The target was large ribosomal subunit protein eL22B from Dictyostelium discoideum.

Target sequence: MPNVQKTVVKKSHKFVIDCTAPAGKIVDVAAFEKYLHDRIKVDNKVSNLGSNVVISKDKSKIIINTTIPFSKRYLKYLTKKFLKFKQIRDFLRVVATTKNTYELRYFNIGDSESQE

Starting binder sequence: SEEEEDAERILVEAFVIFQLILMDYDALVEGKELSDDEEDEFFVGVLDETISTLEAMLNSGKYSEVEEEALRFAIQHFKDMKLDAEIIAILAGQ

All structures and binding effects described here were computed rather than measured, and they may be mistaken.

## Candidate 1: Val16Ile and Gln19Tyr

The starting binder served as the first reference. In its first helix, Val16 lay against target Ile68 and Pro69, while Gln19 touched target Pro69 and Phe70 and hydrogen-bonded to the Ser71 backbone. With Val16Ile and Gln19Tyr, predicted affinity decreased sharply.

Ile16 made no stable contact, and Tyr19 engaged target Leu49, Pro69 and Phe70. The binder shifted, and its Phe15 lost target Val42, Ile68 and Phe70. The added bulk probably unseated the helix, although neither substitution was tested alone.

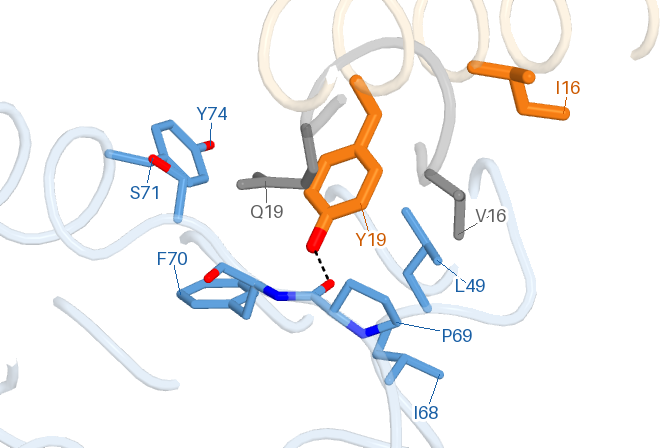
Gln19Tyr and Val16Ile near target Leu49, Ile68, Pro69 and Phe70, with old side chains gray, new ones orange and target residues blue. In every panel, a dashed line is a polar contact in that particular model; the text counts only contacts that most of the models share.

## Candidate 2: Glu8Arg and Phe43Met

Binder Glu8, in helix 1, grazed target Val46, Ser47 and Asn48; Phe43, in helix 2, rested against target Arg73, Tyr74 and Tyr77. Glu8Arg with Phe43Met increased predicted affinity, and this candidate became the reference.

Arg8 had no lasting partner, and Met43 kept only target Tyr77. However, binder Leu11, Phe15 and Leu22 gained contacts with target Val42, Tyr74 and Arg73, respectively. Replacing a rigid ring with flexible methionine may have let helix 1 settle closer, though Arg8 could also have contributed.

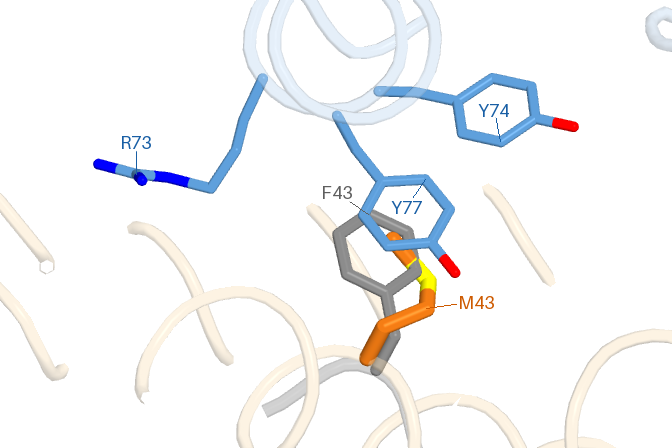
Phe43Met beside target Arg73, Tyr74 and Tyr77.

## Candidate 3: Arg8Gln and Asp40Glu

Arg8Gln replaced the binder's unpartnered arginine, and Asp40Glu lengthened a helix 2 side chain that scarcely reached target Tyr77, Lys81 and Lys84. Predicted affinity increased slightly, and both substitutions were carried forward.

Gln8 contacted target Asn48 and hydrogen-bonded to its backbone. Glu40 lay against target Tyr77, hydrogen-bonded to it and formed a salt bridge with Lys81. Glutamate's extra methylene plausibly improved its reach, but either substitution could explain the small gain.

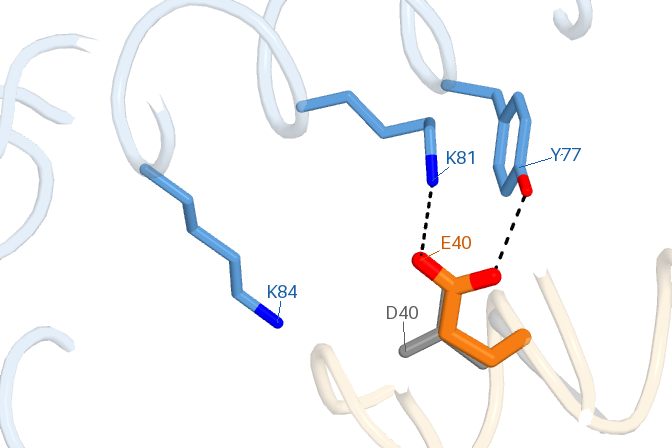
Asp40Glu with target Tyr77, Lys81 and Lys84.

## Candidate 4: Met43Lys and Ala74Ile

Binder Met43 sat against target Tyr77, and Ala74, in helix 3, brushed target Val42. Introducing Met43Lys and Ala74Ile caused a large decrease in predicted affinity.

Lys43 still touched target Tyr77 and added a hydrogen bond, while Ile74 met Val42. Yet binder Phe15, Gln19 and Leu22 each lost packing. A positive charge may have been unwelcome beside the target's basic helix, or branched isoleucine may have crowded Phe15 away from target Val42.

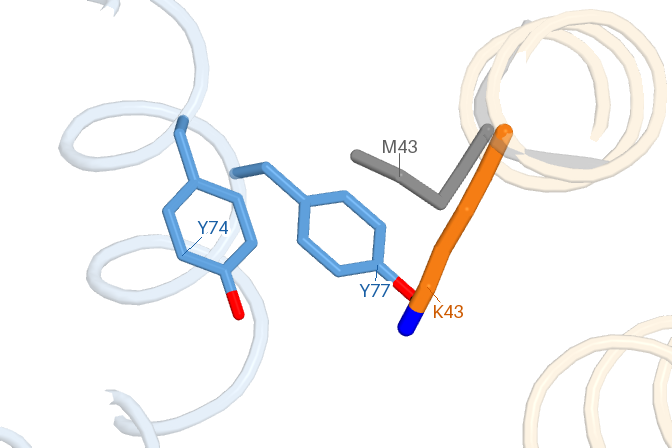
Met43Lys next to target Tyr74 and Tyr77.

## Candidate 5: Leu11Tyr and Ile88Asp

Leu11Tyr altered a helix 1 residue touching target Val42, and Ile88Asp a helix 3 residue barely within reach of target Lys81. A slight increase in predicted affinity made this the new reference.

Tyr11 retained target Val42, reached Asp43 and Asn48, and hydrogen-bonded to Asp43. Asp88 formed a salt bridge with target Lys81. A ring with a polar tip seemed suited to the partly polar target loop, as did an acid to the lysine, but their contributions were not separated.

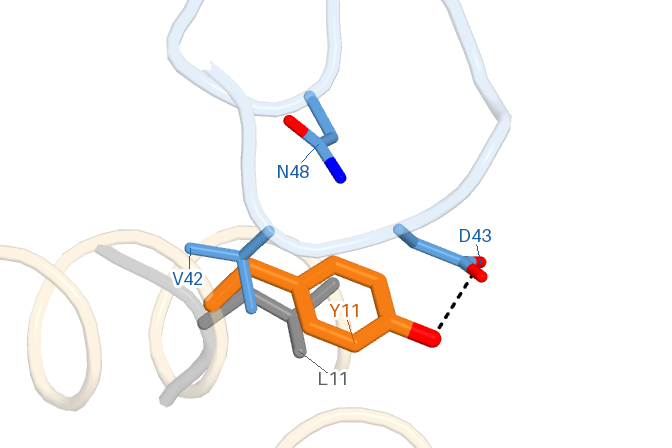
Leu11Tyr among target Val42, Asp43 and Asn48.

## Candidate 6: Ala74Met and Phe78Tyr

In binder helix 3, Ala74 lightly touched target Val42 and Phe78 packed against it. Ala74Met and Phe78Tyr left predicted affinity essentially unchanged, so the reference stood.

Met74 grazed target Ser47, and Tyr78 held no stable contact. Binder Tyr11 exchanged target Val42 and Asp43 for Val46 and Ser47, perhaps offsetting the losses.

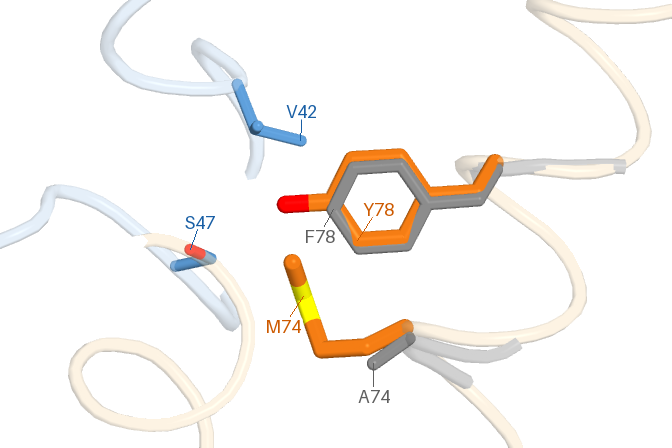
Ala74Met and Phe78Tyr near target Val42 and Ser47.

## Candidate 7: Ser35Lys and Met43Leu

Ser35Lys changed a binder loop residue with no regular target partner, while Met43Leu changed the residue resting on target Tyr77. Predicted affinity held steady, and neither was kept.

Lys35 only skimmed target Gln115, and Leu43 preserved the Tyr77 contact. Position 43 therefore appeared to suit a medium-sized hydrophobic side chain, without requiring methionine itself.

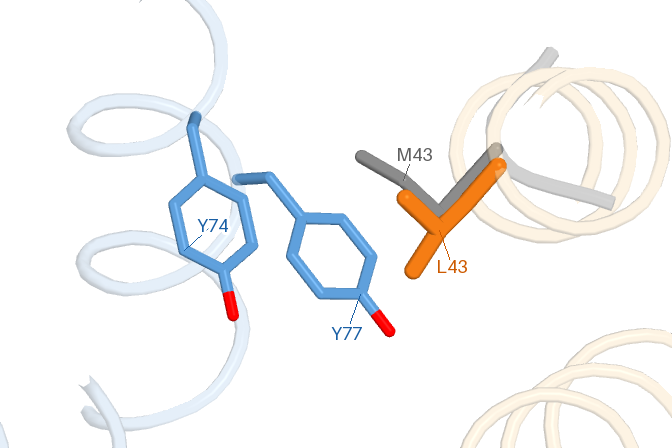
Met43Leu beside target Tyr74 and Tyr77.

## Candidate 8: Val29Ala and Glu40Asp

Binder Val29, in helix 1, brushed target Arg73, while Glu40 engaged target Tyr77, Lys81 and Lys84. Val29Ala with Glu40Asp made no appreciable difference to predicted affinity, and the reference remained.

Ala29 fell out of contact, and Asp40 kept only the salt bridge to target Lys84. Binder Asp36 also gained a bridge to that lysine, suggesting that neighboring acids could compensate for one another.

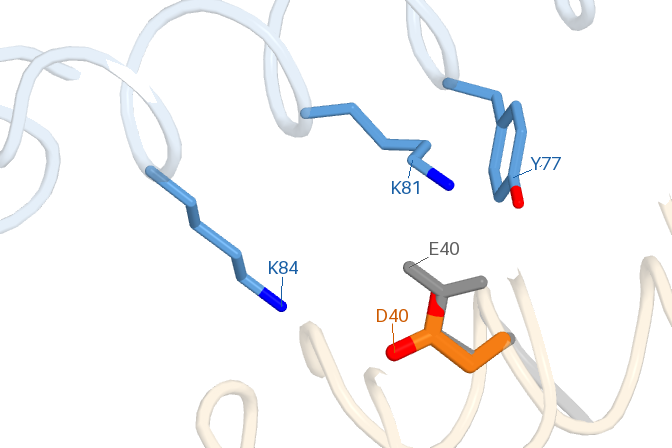
Glu40Asp with target Tyr77, Lys81 and Lys84.

## Candidate 9: Gln19Ile and Ala92Lys

Binder Gln19 touched target Pro69 and Phe70 and hydrogen-bonded to the Ser71 backbone; Ala92, in helix 3, had no steady partner. After Gln19Ile and Ala92Lys, predicted affinity was about the same, and the pair was set aside.

Ile19 packed along target Pro69, Phe70, Ser71 and Tyr74, while Lys92 remained unengaged. Hydrophobic contact apparently could replace the hydrogen bond, with isoleucine perhaps fitting more easily than the larger tyrosine.

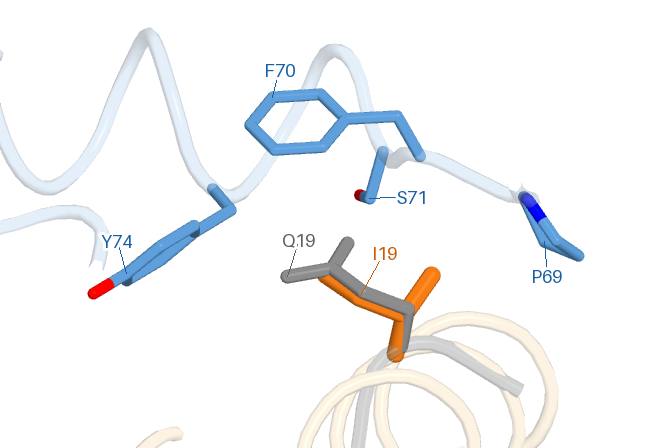
Gln19Ile against target Pro69, Phe70, Ser71 and Tyr74.

## Candidate 10: Gln8Phe and Ala14Val

In the current reference, binder Gln8 only skimmed the target loop from Ser47 to Gly50, and Ala14, also in helix 1, made no stable contact. Gln8Phe and Ala14Val had little effect on predicted affinity and were not retained.

Phe8 met target Leu49 and Gly50, and Val14 reached Val42. These gains may have been balanced by binder Tyr11 losing its hydrogen bond to target Asp43 and its contact with Asn48.

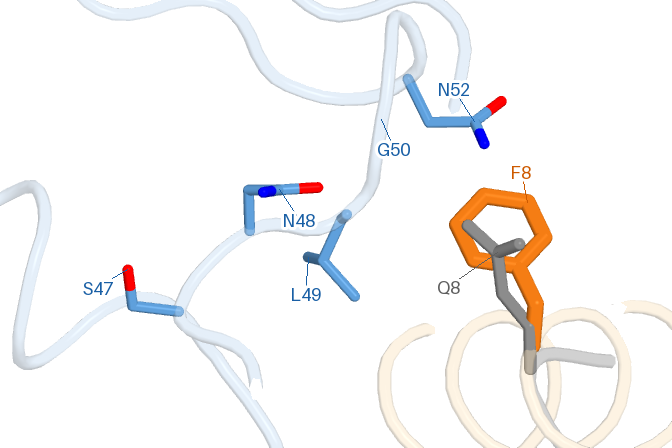
Gln8Phe along target Ser47, Asn48, Leu49 and Gly50.

## Candidate 11: Asp37Lys and Asp88Asn

Asp37Lys reversed the charge of an unpartnered residue in binder helix 2, and Asp88Asn neutralized an acid paired with target Lys81. Predicted affinity scarcely moved, leaving the reference in place.

Lys37 found no partner, and Asn88 only grazed target Lys81. That salt bridge seemed dispensable, possibly because the binder had other acids near the same lysine.

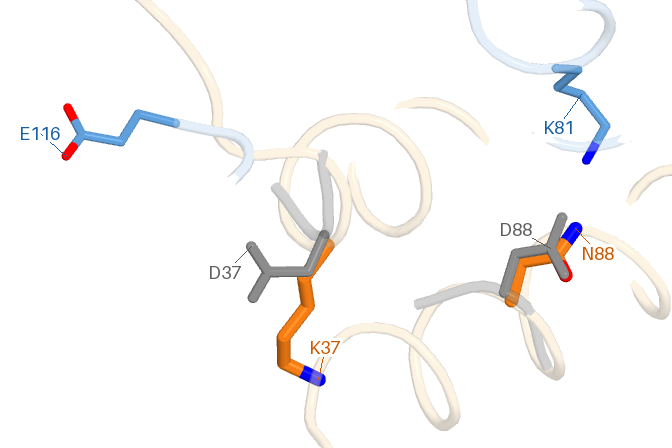
Asp88Asn and Asp37Lys, shown with target Lys81 and Glu116.

## Candidate 12: Asp36Lys and Ala85Tyr

Binder Asp36, in helix 2, formed salt bridges with target Lys80 and Arg89 and lay against Lys84. Ala85, in helix 3, brushed target Tyr77. With Asp36Lys and Ala85Tyr, predicted affinity decreased greatly.

The binder moved on the target, with Lys36 turning to target Gln115 and Glu116 and Tyr85 making no lasting contact. Repulsion between Lys36 and the target's basic cluster was a likely cause, though the bulk of Tyr85 could not be excluded.

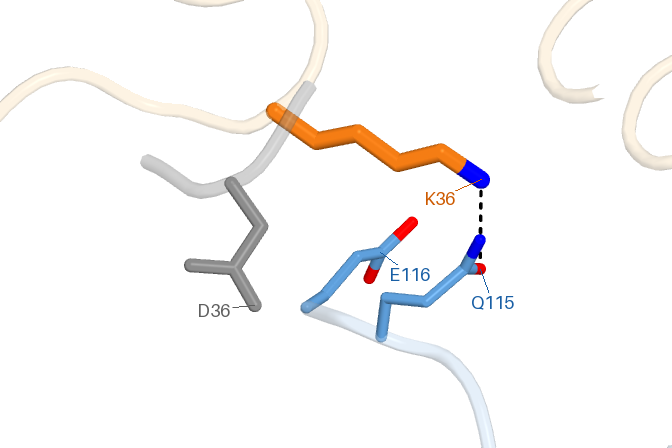
Asp36Lys near target Gln115 and Glu116, with the old binder superimposed on the new pose.

## Candidate 13: Asp26Gln and Asp36Tyr

Asp26Gln removed a helix 1 acid paired with target Arg73, and Asp36Tyr removed the one paired with target Lys80 and Arg89. Predicted affinity stayed level, and the reference was kept.

Gln26 still touched target Arg73 and hydrogen-bonded to Ser71. Tyr36 lay against target Lys80, Lys84, Arg89 and Glu116. Its ring may have compensated for the lost charge by packing along these long side chains.

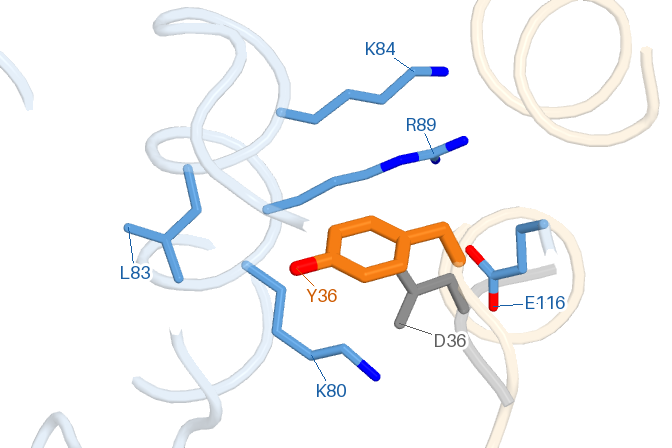
Asp36Tyr among target Lys80, Lys84, Arg89 and Glu116.

## Candidate 14: Gln8Tyr and Phe18Val

Within binder helix 1, Gln8 lightly touched target Ser47 through Gly50, and Phe18 rested on target Tyr74. Gln8Tyr with Phe18Val gave much the same predicted affinity and was not adopted.

Tyr8 packed against target Asn48 and Leu49, hydrogen-bonding to Asn52 and the Leu49 backbone. Val18 no longer reached the target. The effects may have cancelled, or both may have been small.

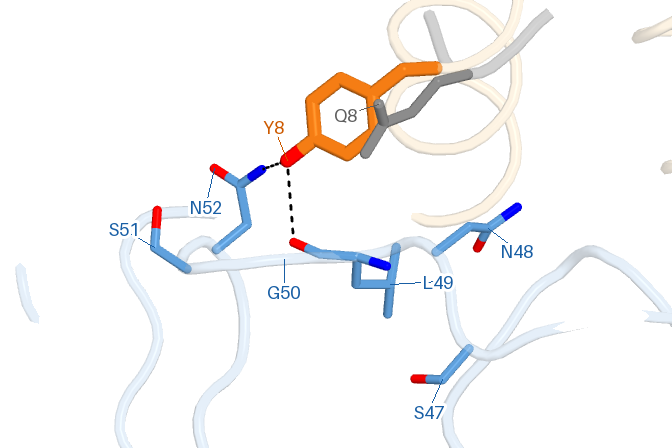
Gln8Tyr beside target Asn48, Leu49 and Asn52.

## Candidate 15: Ser35Asn and Glu40Tyr

Ser35Asn changed the binder's unengaged loop serine, and Glu40Tyr replaced the acid contacting target Tyr77, Lys81 and Lys84. No clear change in predicted affinity followed, so the reference stood.

Asn35 made only glancing contacts. Tyr40 kept the packing against target Tyr77 but lost the salt bridges, suggesting that charge at this position was not essential.

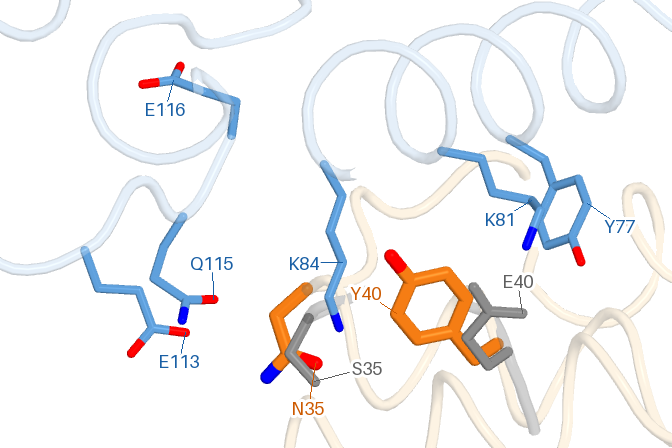
Glu40Tyr and Ser35Asn with target Tyr77, Lys81, Lys84, Glu113 and Gln115.

## Candidate 16: Asp36Pro and His77Leu

Binder Asp36 bridged target Lys80 and Arg89. His77, in helix 3, touched target Val42 and hydrogen-bonded to the backbone of Lys41 and Val42. Asp36Pro and His77Leu left predicted affinity roughly where it was, and neither was carried forward.

Pro36 contacted target Glu116, and Leu77 kept Val42 without the hydrogen bonds. Tolerance of both proline and tyrosine suggested that losing the negative charge at position 36 mattered less than reversing it.

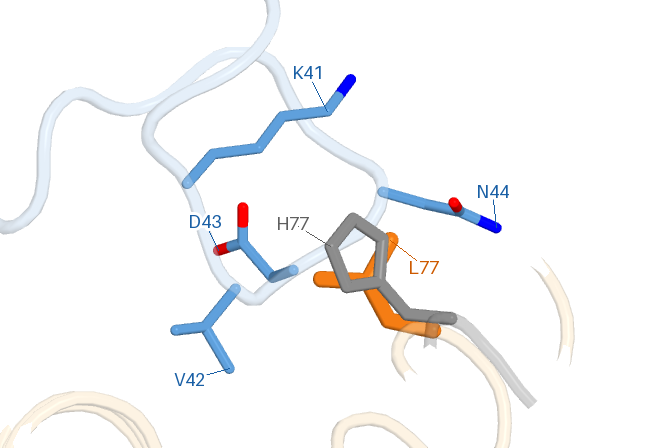
His77Leu near target Lys41, Val42, Asp43 and Asn44.

## Candidate 17: Ala74Met and Asp84Glu

In binder helix 3, Ala74 grazed target Val42 and Asp84 paired with target Lys81. Predicted affinity was effectively unaltered by Ala74Met and Asp84Glu, and the reference remained.

Glu84 switched to target Arg39. Met74 packed against target Val42 while binder Tyr11 lost that contact, so these substitutions seemed mainly to exchange one interaction for another.

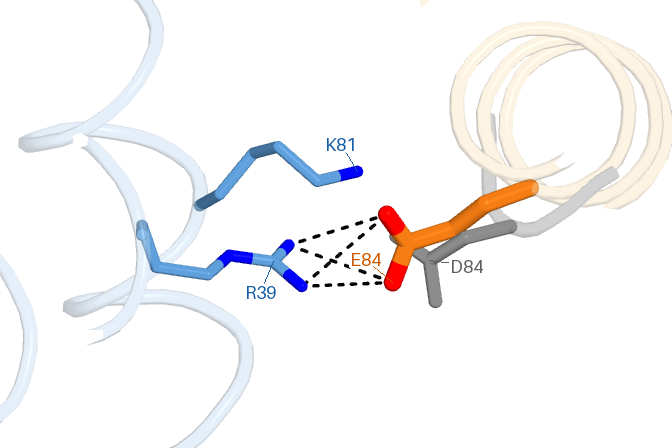
Asp84Glu with target Arg39 and Lys81.

## Candidate 18: His77Ile and Asp88Trp

His77Ile replaced the binder histidine hydrogen-bonded to the backbone of target Lys41 and Val42, and Asp88Trp replaced an acid paired with target Lys81. Predicted affinity remained similar, and the pair was not kept.

Ile77 scarcely touched its former partners, whereas Trp88 lay along target Lys81 and Lys84. Packing against the lysines' hydrocarbon stems may have offset the lost polar contacts.

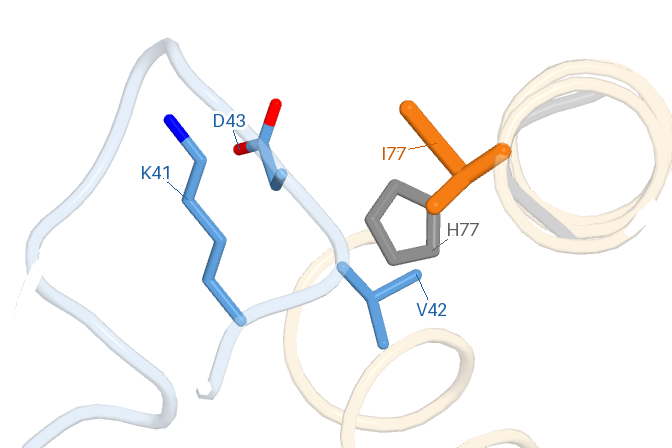
His77Ile beside target Lys41, Val42 and Asp43.

## What the predictions favored

Candidate 5 was the best design overall. It differed from the starting binder by Glu8Gln, Leu11Tyr, Asp40Glu, Phe43Met and Ile88Asp, which together increased predicted affinity greatly, and its interface was modelled with confidence.

Final binder sequence: SEEEEDAQRIYVEAFVIFQLILMDYDALVEGKELSDDEEEEFMVGVLDETISTLEAMLNSGKYSEVEEEALRFAIQHFKDMKLDAEIDAILAGQ

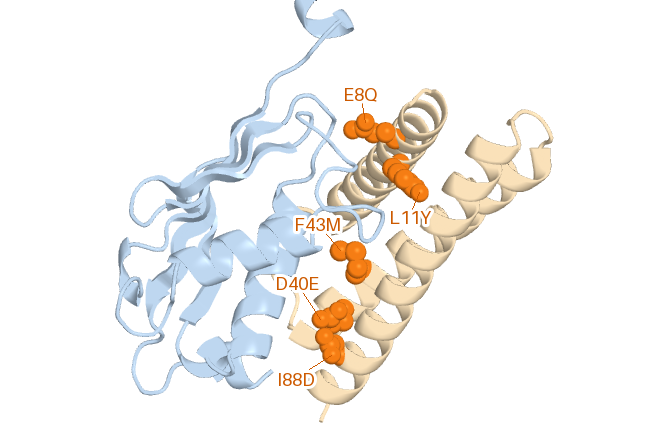
The final complex, with the target pale blue, the binder pale orange and side chains that differ from the start as orange spheres.

The predictions favored a largely hydrophobic face on binder helix 1. At its center, Phe15 contacted target Ile40, Val42, Leu49, Ile68, Phe70 and Tyr74, while binder Val16, Leu20, Leu22 and Met23 covered the target stretch from Ile68 to Tyr74. Their importance was inferred mostly from contacts, since only Val16 was varied. Tyrosine suited binder position 11, glutamine or isoleucine position 19, and methionine or leucine position 43, against target Tyr77.

Beside this core, the favored design placed acids at binder positions 26, 33, 36, 39, 40, 84 and 88, facing target Arg73, Lys76, Lys80, Lys81, Lys84 and Arg89. Several accepted neutral replacements, so overall charge complementarity appeared to matter more than any one salt bridge tested. The predictions argued against lysine at binder positions 36 and 43 and against added bulk at 16 and 19 together, although each warning came from a paired substitution, leaving Ala74Ile and Ala85Tyr under suspicion as well.